# Mutations in an antibody Fv against malonate decarboxylase acyl carrier protein

The only histidine in this bacterial malonate decarboxylase acyl carrier protein lay on a strand, where both chains of the starting antibody met it. All structures and binding effects described here were computed rather than measured.

Target sequence: METLNFKYAATKKISNRAHVGVVGSGDLEVLMEPSNDNFATVVIRTRFDGYKEIWKNILDEFFSTNAVAASFEINDFGATPGMVSMRLFQALEVSENE

Starting Fv: VH: QVQLQESGPGLVKPSETLSLTCTVSGGWLDSKFSDWGWIRQPPGKGLEWIGSIDHKGSTYYNPSLKSRVTISVDTSKNQFSLKMNSMTAADTAVYYCARIIVSRGKGGKGRRLAYVAYWGQGTLVTVSS VL: QSALTQPPSVSGAPGQRVAISCTGSSATIGAKNKVHWYQQLPRTAPKLLIYGSKRRASGVPDRFSGSQSGTSASLVITGLQPEDEADYFCQSVDSNTNRLVFGTGTKVTVL

The predicted pose of the binder on its target:
Amino acid sequence: METLNFKYAATKKISNRAHVGVVGSGDLEVLMEPSNDNFATVVIRTRFDGYKEIWKNILDEFFSTNAVAASFEINDFGATPGMVSMRLFQALEVSENE
Amino acid sequence: QVQLQESGPGLVKPSETLSLTCTVSGGWLDSKFSDWGWIRQPPGKGLEWIGSIDHKGSTYYNPSLKSRVTISVDTSKNQFSLKMNSMTAADTAVYYCARIIVSRGKGGKGRRLAYVAYWGQGTLVTVSS
Amino acid sequence: QSALTQPPSVSGAPGQRVAISCTGSSATIGAKNKVHWYQQLPRTAPKLLIYGSKRRASGVPDRFSGSQSGTSASLVITGLQPEDEADYFCQSVDSNTNRLVFGTGTKVTVL
Repeated sequence: METLNFKYAATKKISNRAHVGVVGSGDLEVLMEPSNDNFATVVIRTRFDGYKEIWKNILDEFFSTNAVAASFEINDFGATPGMVSMRLFQALEVSENE
Repeated sequence: QVQLQESGPGLVKPSETLSLTCTVSGGWLDSKFSDWGWIRQPPGKGLEWIGSIDHKGSTYYNPSLKSRVTISVDTSKNQFSLKMNSMTAADTAVYYCARIIVSRGKGGKGRRLAYVAYWGQGTLVTVSS
Repeated sequence: QSALTQPPSVSGAPGQRVAISCTGSSATIGAKNKVHWYQQLPRTAPKLLIYGSKRRASGVPDRFSGSQSGTSASLVITGLQPEDEADYFCQSVDSNTNRLVFGTGTKVTVL
């Protein structure tokens, strides 16, 4: 198990928190909360070591078009890159809708 | 999976202190999104929140129990604990540890969001001589 | 006394709709605090069903829905299944004391 930290400049504000996914095999939990600063900060707790570059690639792509000012916590239990992306977009959708 | 597991004695004598520990596997006690709490349920009855501890070590207690409750955390063991003094028969219950997801709010209106995302399996504590 | 009141029981046949009310006070639901729902199967721990008044926890079927209005909240189960037979608890926050407050519980019986 390892903890990874990422930080991105943010241009968009959100007003709603999100909680999506499950802490279970082949999935992940995403917790997301608006922040008062101009950053997206991401803490990843993942079951598997050594995948930092894969995580970086997923997050770089996501935040290149979705740079929202928020704190993210990701609890991963073996999700595929596609599942990670899907849960991030799901969290974003929830955060923009009440 | 994230799992919460209670441990401690199942039998406590009247006037003595209950001491329970919750071991957290697959999760981290330093998450700013979570408070870590204790909830009890007398057999066949409803649920009562006892108290919680946040990631900064601040504690929050049910006012009806505050005078005899202490919640603490041991980050080195990924554990948090409950001490409850002066136990009586009315304290006989299943005790659950809990991961409580919290919103820090936006200021102003006082709309709070706090809900239990994960429950331990529960441990029955009987208070009897 | 619990701050959130629920009917002691409701029942329905398979495929039917049941609704569970959760009535609070001006300090709980009436303060616009969100309402959450838990399912408790016999001899098991509660499990999160609905959070934020209307959001389903992951893995919860869409036949479960929640709503909130005024000083009350409601959990609705459509297409009732035998496995839905359980106790259901609502939960909110009391703004005066900042404590988590649970409902009195409702037993759902599938006929």

The prefixes H: and L: mark heavy- and light-chain residues, and target residues have no prefix. Numbering runs sequentially along each chain.

The histidine, H19, contacted H:Y115 and L:Y51. CDR-H3 also reached R17 and E29, while CDR-H1 lay across the strands carrying L31, E33, R45, S71 and E73. Each variant was compared with the reference, the best design up to that point, beginning with the starting Fv.

## 1. H:S103->P

H:S103, in CDR-H3, rested against R17. Replacing it with proline was predicted to weaken binding, and the reference was retained. The variant could not be placed reliably on the target. Proline restricts the backbone and lacks an amide hydrogen, so it may have distorted the loop.

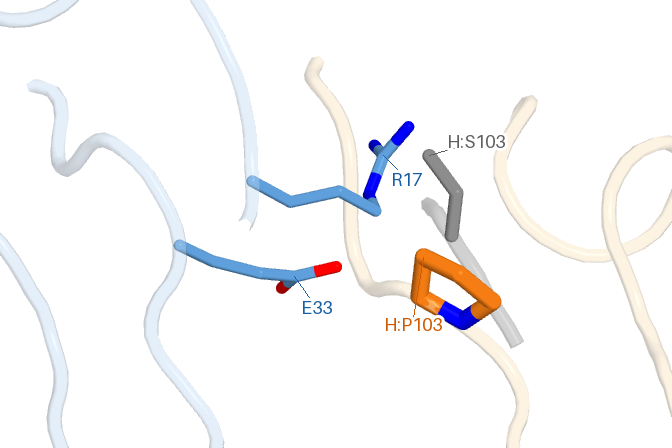
H:S103->P near R17 and E33, with the old side chain in gray, the new one in orange and target residues in blue. Each close-up shows one of several predicted models, with close polar atoms joined by dashes; the discussion ignores those that don't recur across predictions.

## 2. L:Y51->P

The framework residue L:Y51 lay against H19 and hydrogen-bonded to its backbone. With proline here, the modelled association was less favorable than that of the reference. No dependable binding geometry emerged, but losing the aromatic ring or disturbing the framework backbone could account for the decline.

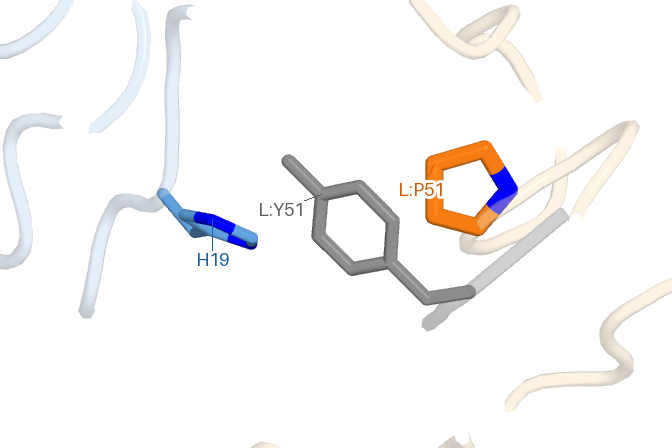
L:Y51->P beside H19.

## 3. H:R99->K and H:V102->Y

In CDR-H3, H:R99 formed a salt bridge with E29, and the backbone of H:V102 hydrogen-bonded to R17. Together, the mutations appeared to hurt predicted binding severely, and the Fv's position became uncertain. Lysine keeps the charge but lacks arginine's reach and forked hydrogen-bonding group, while tyrosine needs more room than valine. Either could have contributed.

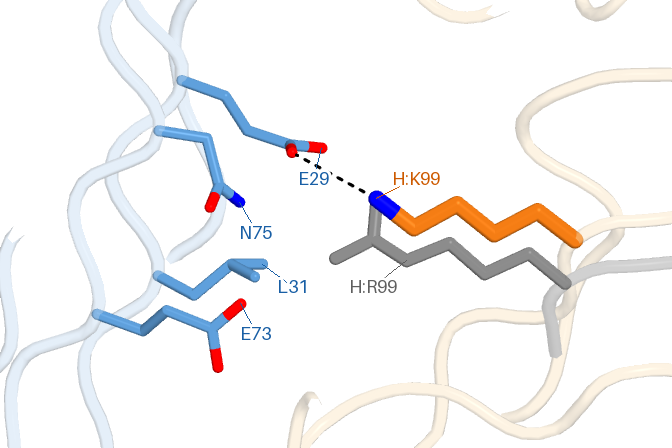
H:R99->K with E29, L31, E73 and N75.

## 4. H:L113->F

H:L113, in CDR-H3, sat against R17. Phenylalanine left computed binding essentially unchanged, so leucine was kept. The ring made the same contact, suggesting that R17 could accommodate either an aliphatic or an aromatic neighbor.

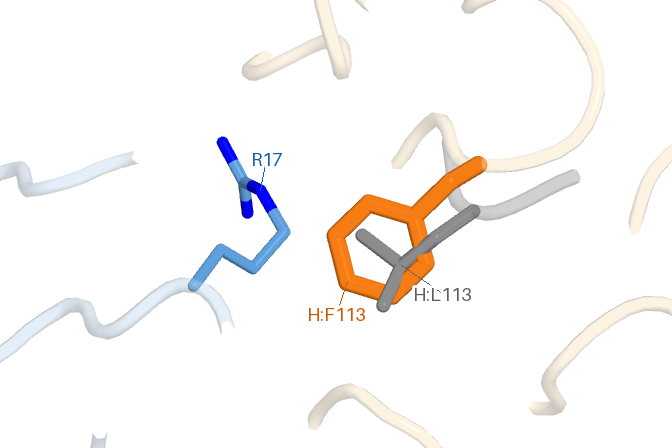
H:L113->F next to R17.

## 5. H:S31->K and H:R104->S

H:S31, in CDR-H1, hydrogen-bonded to E73, whereas H:R104, in CDR-H3, only grazed E33. The double mutant's predicted association was strongly disfavored relative to the reference, and its contacts could not be assigned with confidence. Lysine might have been crowded or repelled by nearby R45, but removing a positive charge near E33 might also have mattered.

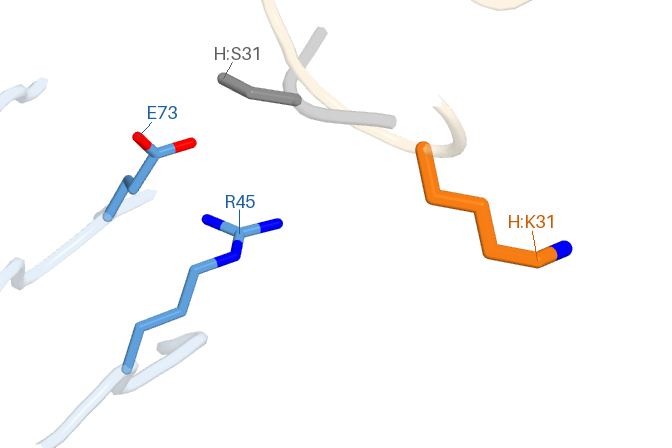
H:S31->K with R45 and E73, shown with the variant superimposed on the earlier design's pose.

## 6. H:G26->Y and L:R55->Q

H:G26, in CDR-H1, made marginal contact with F77, and L:R55, in CDR-L2, leaned on the helix residue V94. The pair improved predicted binding greatly, and this variant became the reference.

H:Y26 nestled against M1, V23, R45, N75, D76 and F77 and hydrogen-bonded to the backbones of R45 and D76. H:W28 shifted from M1 and R45 toward V23, while L:Q55 only brushed V94. Tyrosine plausibly covered a mixed polar and nonpolar surface that glycine could not reach, although this variant did not separate the two mutations.

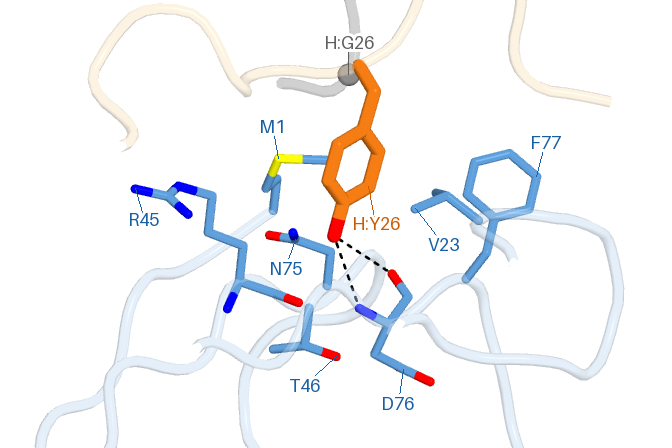
H:G26->Y among M1, V23, R45, T46, N75, D76 and F77.

## 7. L:Y51->H

L:Y51 still contacted H19 and hydrogen-bonded to its backbone. Histidine was predicted to make the Fv bind much better, and it joined H:Y26 and L:Q55 in a new reference.

L:H51 stayed against H19 without the hydrogen bond. In CDR-H3, H:S103 gained a hydrogen bond to E33 and H:Y115 gained one to R17, while the H:V102 backbone released R17. The smaller ring may have let this loop settle differently while preserving an aromatic contact that proline could not offer.

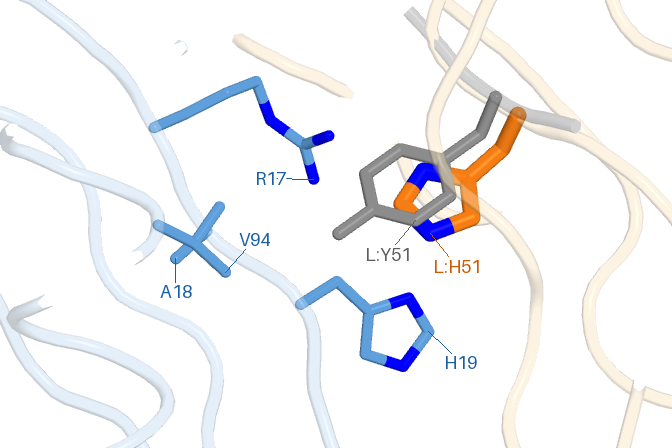
L:Y51->H with R17, A18, H19 and V94.

## 8. H:Y26->G and H:V102->S

H:Y26 covered the patch around R45 and F77, whereas H:V102 no longer had a persistent target contact. For the Fv carrying both mutations, computed association was far less favorable than for the reference.

H:G26 scarcely reached M1, H:S102 found no stable partner, and the bond from H:S103 to E33 disappeared. Loss of the tyrosine was the likelier cause, though an effect of serine on CDR-H3 could not be excluded.

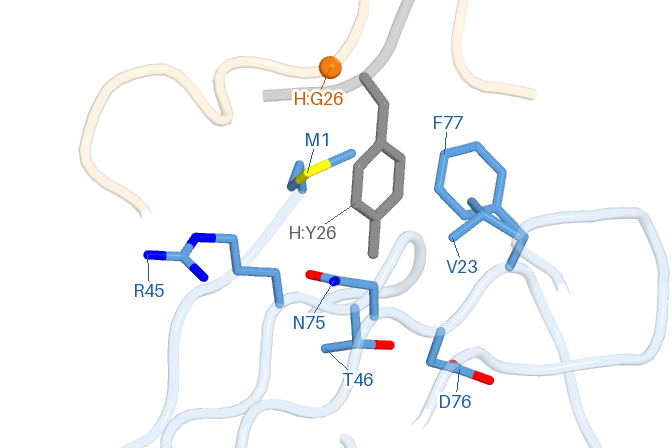
H:Y26->G with M1, V23, R45, T46, N75, D76 and F77.

## 9. H:Y26->F and H:Y115->K

H:Y26 hydrogen-bonded to the R45 and D76 backbones, and H:Y115 engaged R17 and H19 through both packing and hydrogen bonds. Changing the two tyrosines appeared to reduce predicted binding sharply.

H:F26, lacking a hydroxyl, touched M1, R45, R47 and F77 without the backbone bonds. H:K115 held H19 but lost R17, and H:S103 switched from E33 to R17. Both the missing hydroxyl and a positive charge placed near R17 were plausible costs.

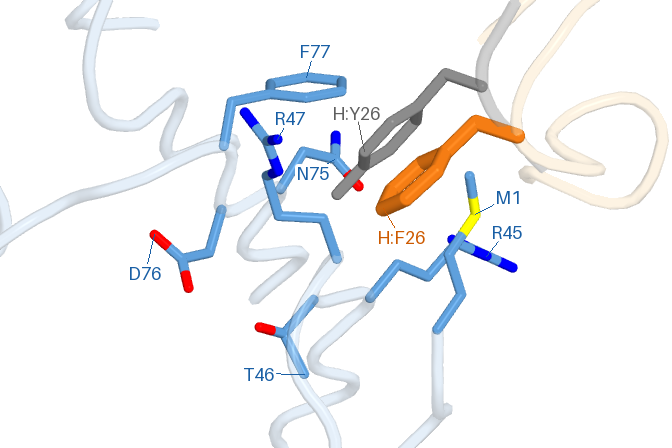
H:Y26->F with M1, R45, T46, R47, N75, D76 and F77.

## 10. H:Y26->L

H:Y26, which spanned M1, V23, R45 and N75 to F77, was mutated alone. Leucine made the Fv a weaker binder in the model, so tyrosine stayed.

H:L26 retained only M1 and F77. A new hydrogen bond from H:W28 to N75 and contact between L:S58 and V22 did not compensate. This comparison isolated a preference for tyrosine over leucine, probably reflecting its broad ring and ability to bond to the target backbone.

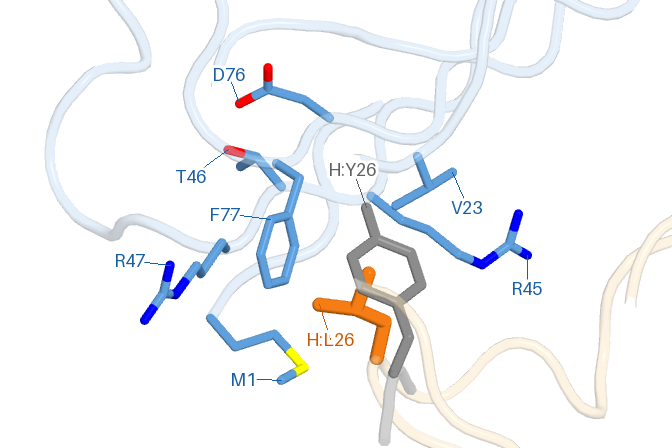
H:Y26->L with M1, V23, R45, T46, R47, D76 and F77.

## 11. L:S58->F

L:S58, in CDR-L2, skimmed the loop residues G21 and V22. Phenylalanine seemed to impair predicted binding and was not adopted. Its ring settled against both residues, and L:K54 gained a hydrogen bond to the E98 backbone. These added contacts did not explain the decline.

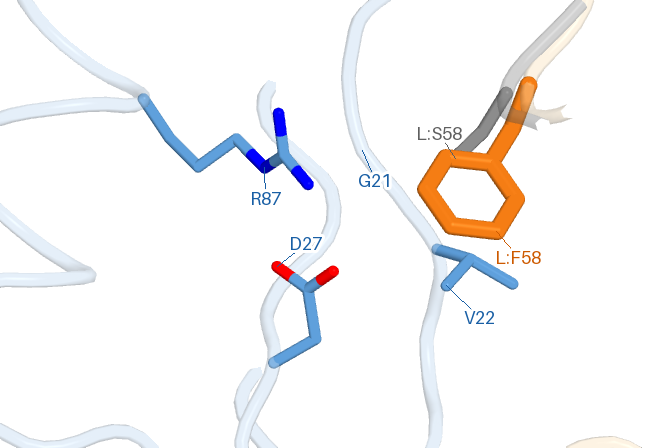
L:S58->F near G21, V22, D27 and R87.

## 12. H:G27->S and H:K32->T

In CDR-H1, H:G27 lightly touched M1 and R45, and H:K32 hydrogen-bonded to S71. With both replaced, the modelled association was strongly disfavored relative to the reference.

H:S27 made no lasting contact, and the shorter H:T32 lost S71 and merely grazed E73. H:Y26 lost M1, V23 and its bond to the R45 backbone, although H:W28, L:K54 and L:Q55 gained contacts. Glycine's flexibility, lysine's reach or both may have helped position the loop.

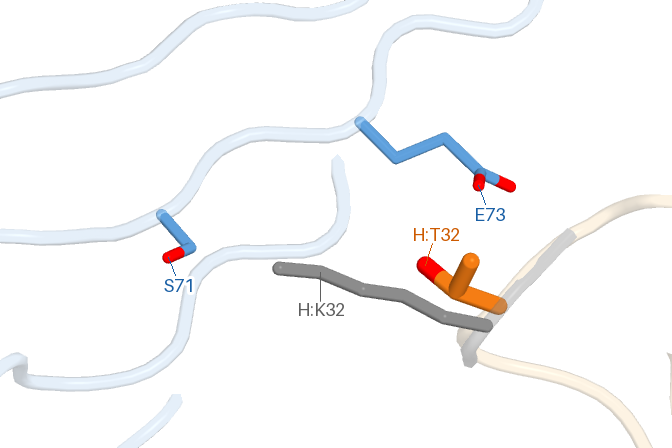
H:K32->T beside S71 and E73.

## 13. H:W28->Y and H:S31->Y

In the reference, H:W28 lay against V23, R45 and N75, and H:S31 hydrogen-bonded to E73. Introducing the two tyrosines appeared very damaging to computed binding.

H:Y28 contacted M1, while H:Y31 took over R45 and N75. The backbones of H:K32 and H:F33 gained bonds to E73, and that of H:V102 to R17, but H:Y26 again lost M1, V23 and its R45 backbone bond. Redistributing bulk along CDR-H1 may have partly unseated it.

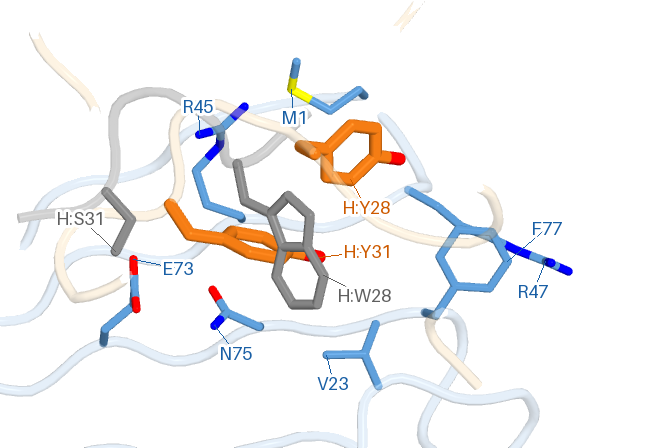
H:W28->Y and H:S31->Y with M1, V23, R45, R47, E73, N75 and F77.

## 14. H:Y26->G and L:Q55->N

H:Y26 occupied the patch around F77, while L:Q55 made glancing contacts with R17, A18, H19 and V94. These mutations were predicted to make the Fv bind much worse.

H:G26 only brushed M1, V23 and F77, and L:N55 hardly reached V94. H:W28 traded V23 for M1 and T46, and L:K54 bonded to the E98 backbone. Glycine had now accompanied a large loss alongside two different mutations, pointing to the vacated patch as the probable common cause.

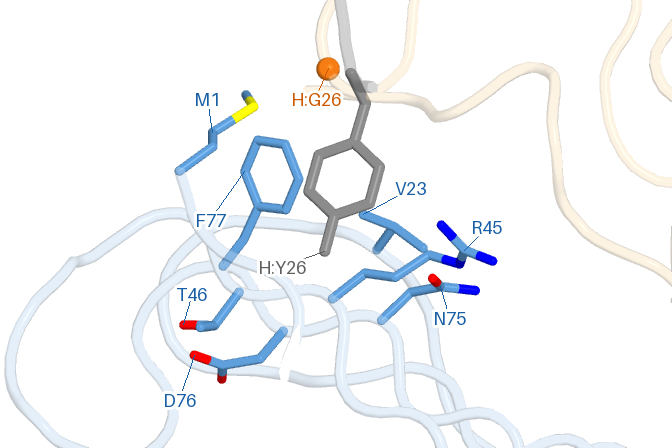
H:Y26->G amid M1, V23, R45, T46, N75, D76 and F77.

## 15. H:K106->T

H:K106, in CDR-H3, made slight contact with the loop residue N36. With threonine, predicted association was on par with the reference, which was retained. H:T106 had no consistent partner, suggesting that this peripheral position contributed little.

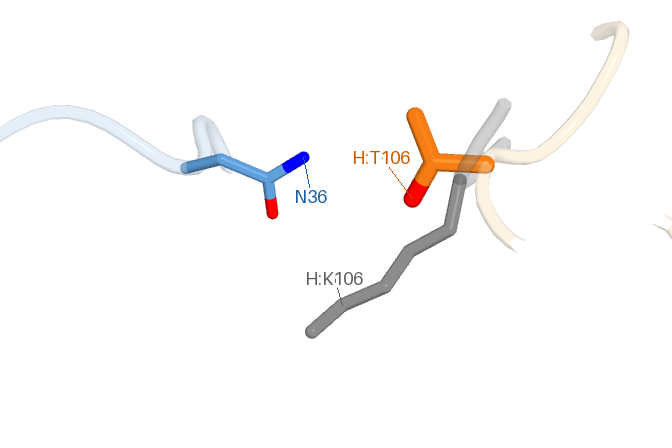
H:K106->T near N36.

## 16. H:L113->E and H:Y115->H

H:L113 rested on R17, and H:Y115 lay against and hydrogen-bonded to both R17 and H19. The pair of mutations seemed to hurt predicted binding greatly.

H:E113 formed a salt bridge with R17, and the H:V102 backbone regained its bond there. However, H:H115 kept only a hydrogen bond to H19, and H:S103 lost its bond to E33. The new charge pair probably could not repay the lost packing and the cost of desolvating glutamate, though neither mutation was tested alone.

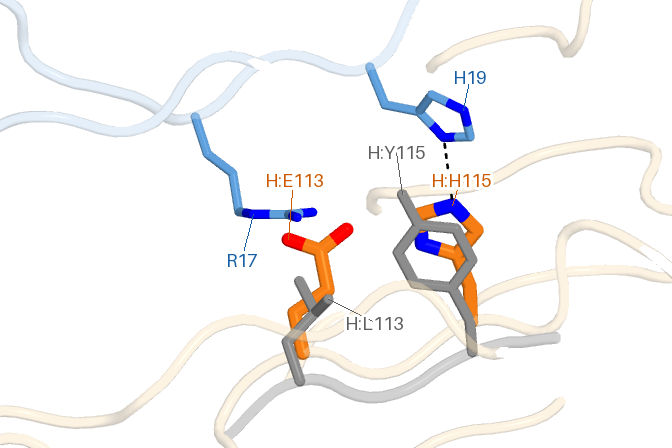
H:Y115->H and H:L113->E with R17 and H19.

## Resulting design and target preferences

The best design was variant 7, which carried H:G26->Y, L:Y51->H and L:R55->Q and was predicted to bind far better than the starting Fv, with a confidently modelled interface.

Final Fv: VH: QVQLQESGPGLVKPSETLSLTCTVSYGWLDSKFSDWGWIRQPPGKGLEWIGSIDHKGSTYYNPSLKSRVTISVDTSKNQFSLKMNSMTAADTAVYYCARIIVSRGKGGKGRRLAYVAYWGQGTLVTVSS VL: QSALTQPPSVSGAPGQRVAISCTGSSATIGAKNKVHWYQQLPRTAPKLLIHGSKQRASGVPDRFSGSQSGTSASLVITGLQPEDEADYFCQSVDSNTNRLVFGTGTKVTVL

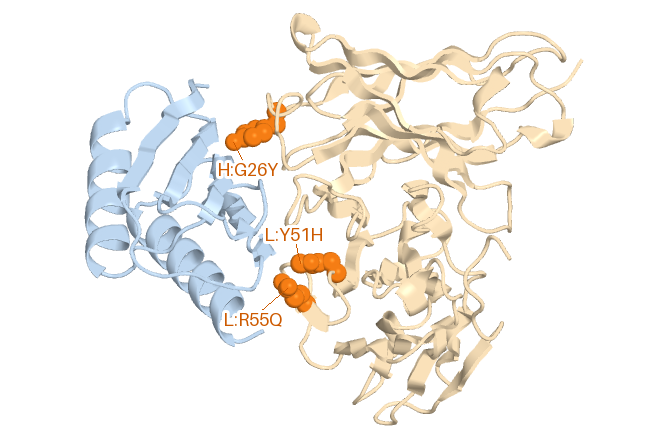
The whole final complex, with the target in pale blue, the Fv in pale orange and side chains that differ from the start as orange spheres.

The predictions favored tyrosine at H:26, where it covered the surface formed by M1, V23, R45 and N75 to F77 and hydrogen-bonded to the target backbone. Against H19, they favored the compact aromatic ring of histidine at L:51. The contribution of L:Q55 was never isolated.

Paired mutations suggested, less directly, keeping H:Y115 across R17 and H19, H:R99 between E29 and E73, and the CDR-H1 arrangement of flexible H:G27, bulky H:W28, small polar H:S31 and long H:K32. The H:D30 salt bridge to R45 and the contacts of H:F33 and H:I101 with L31 also belonged to the interface but were not varied. H:113 accepted leucine or phenylalanine, and H:106 lysine or threonine.

The predictions disfavored proline at H:103 or L:51, phenylalanine at L:58, and every variant that replaced or partly dislodged H:Y26. An added contact or salt bridge did not necessarily improve modelled binding, particularly when existing packing was lost with it.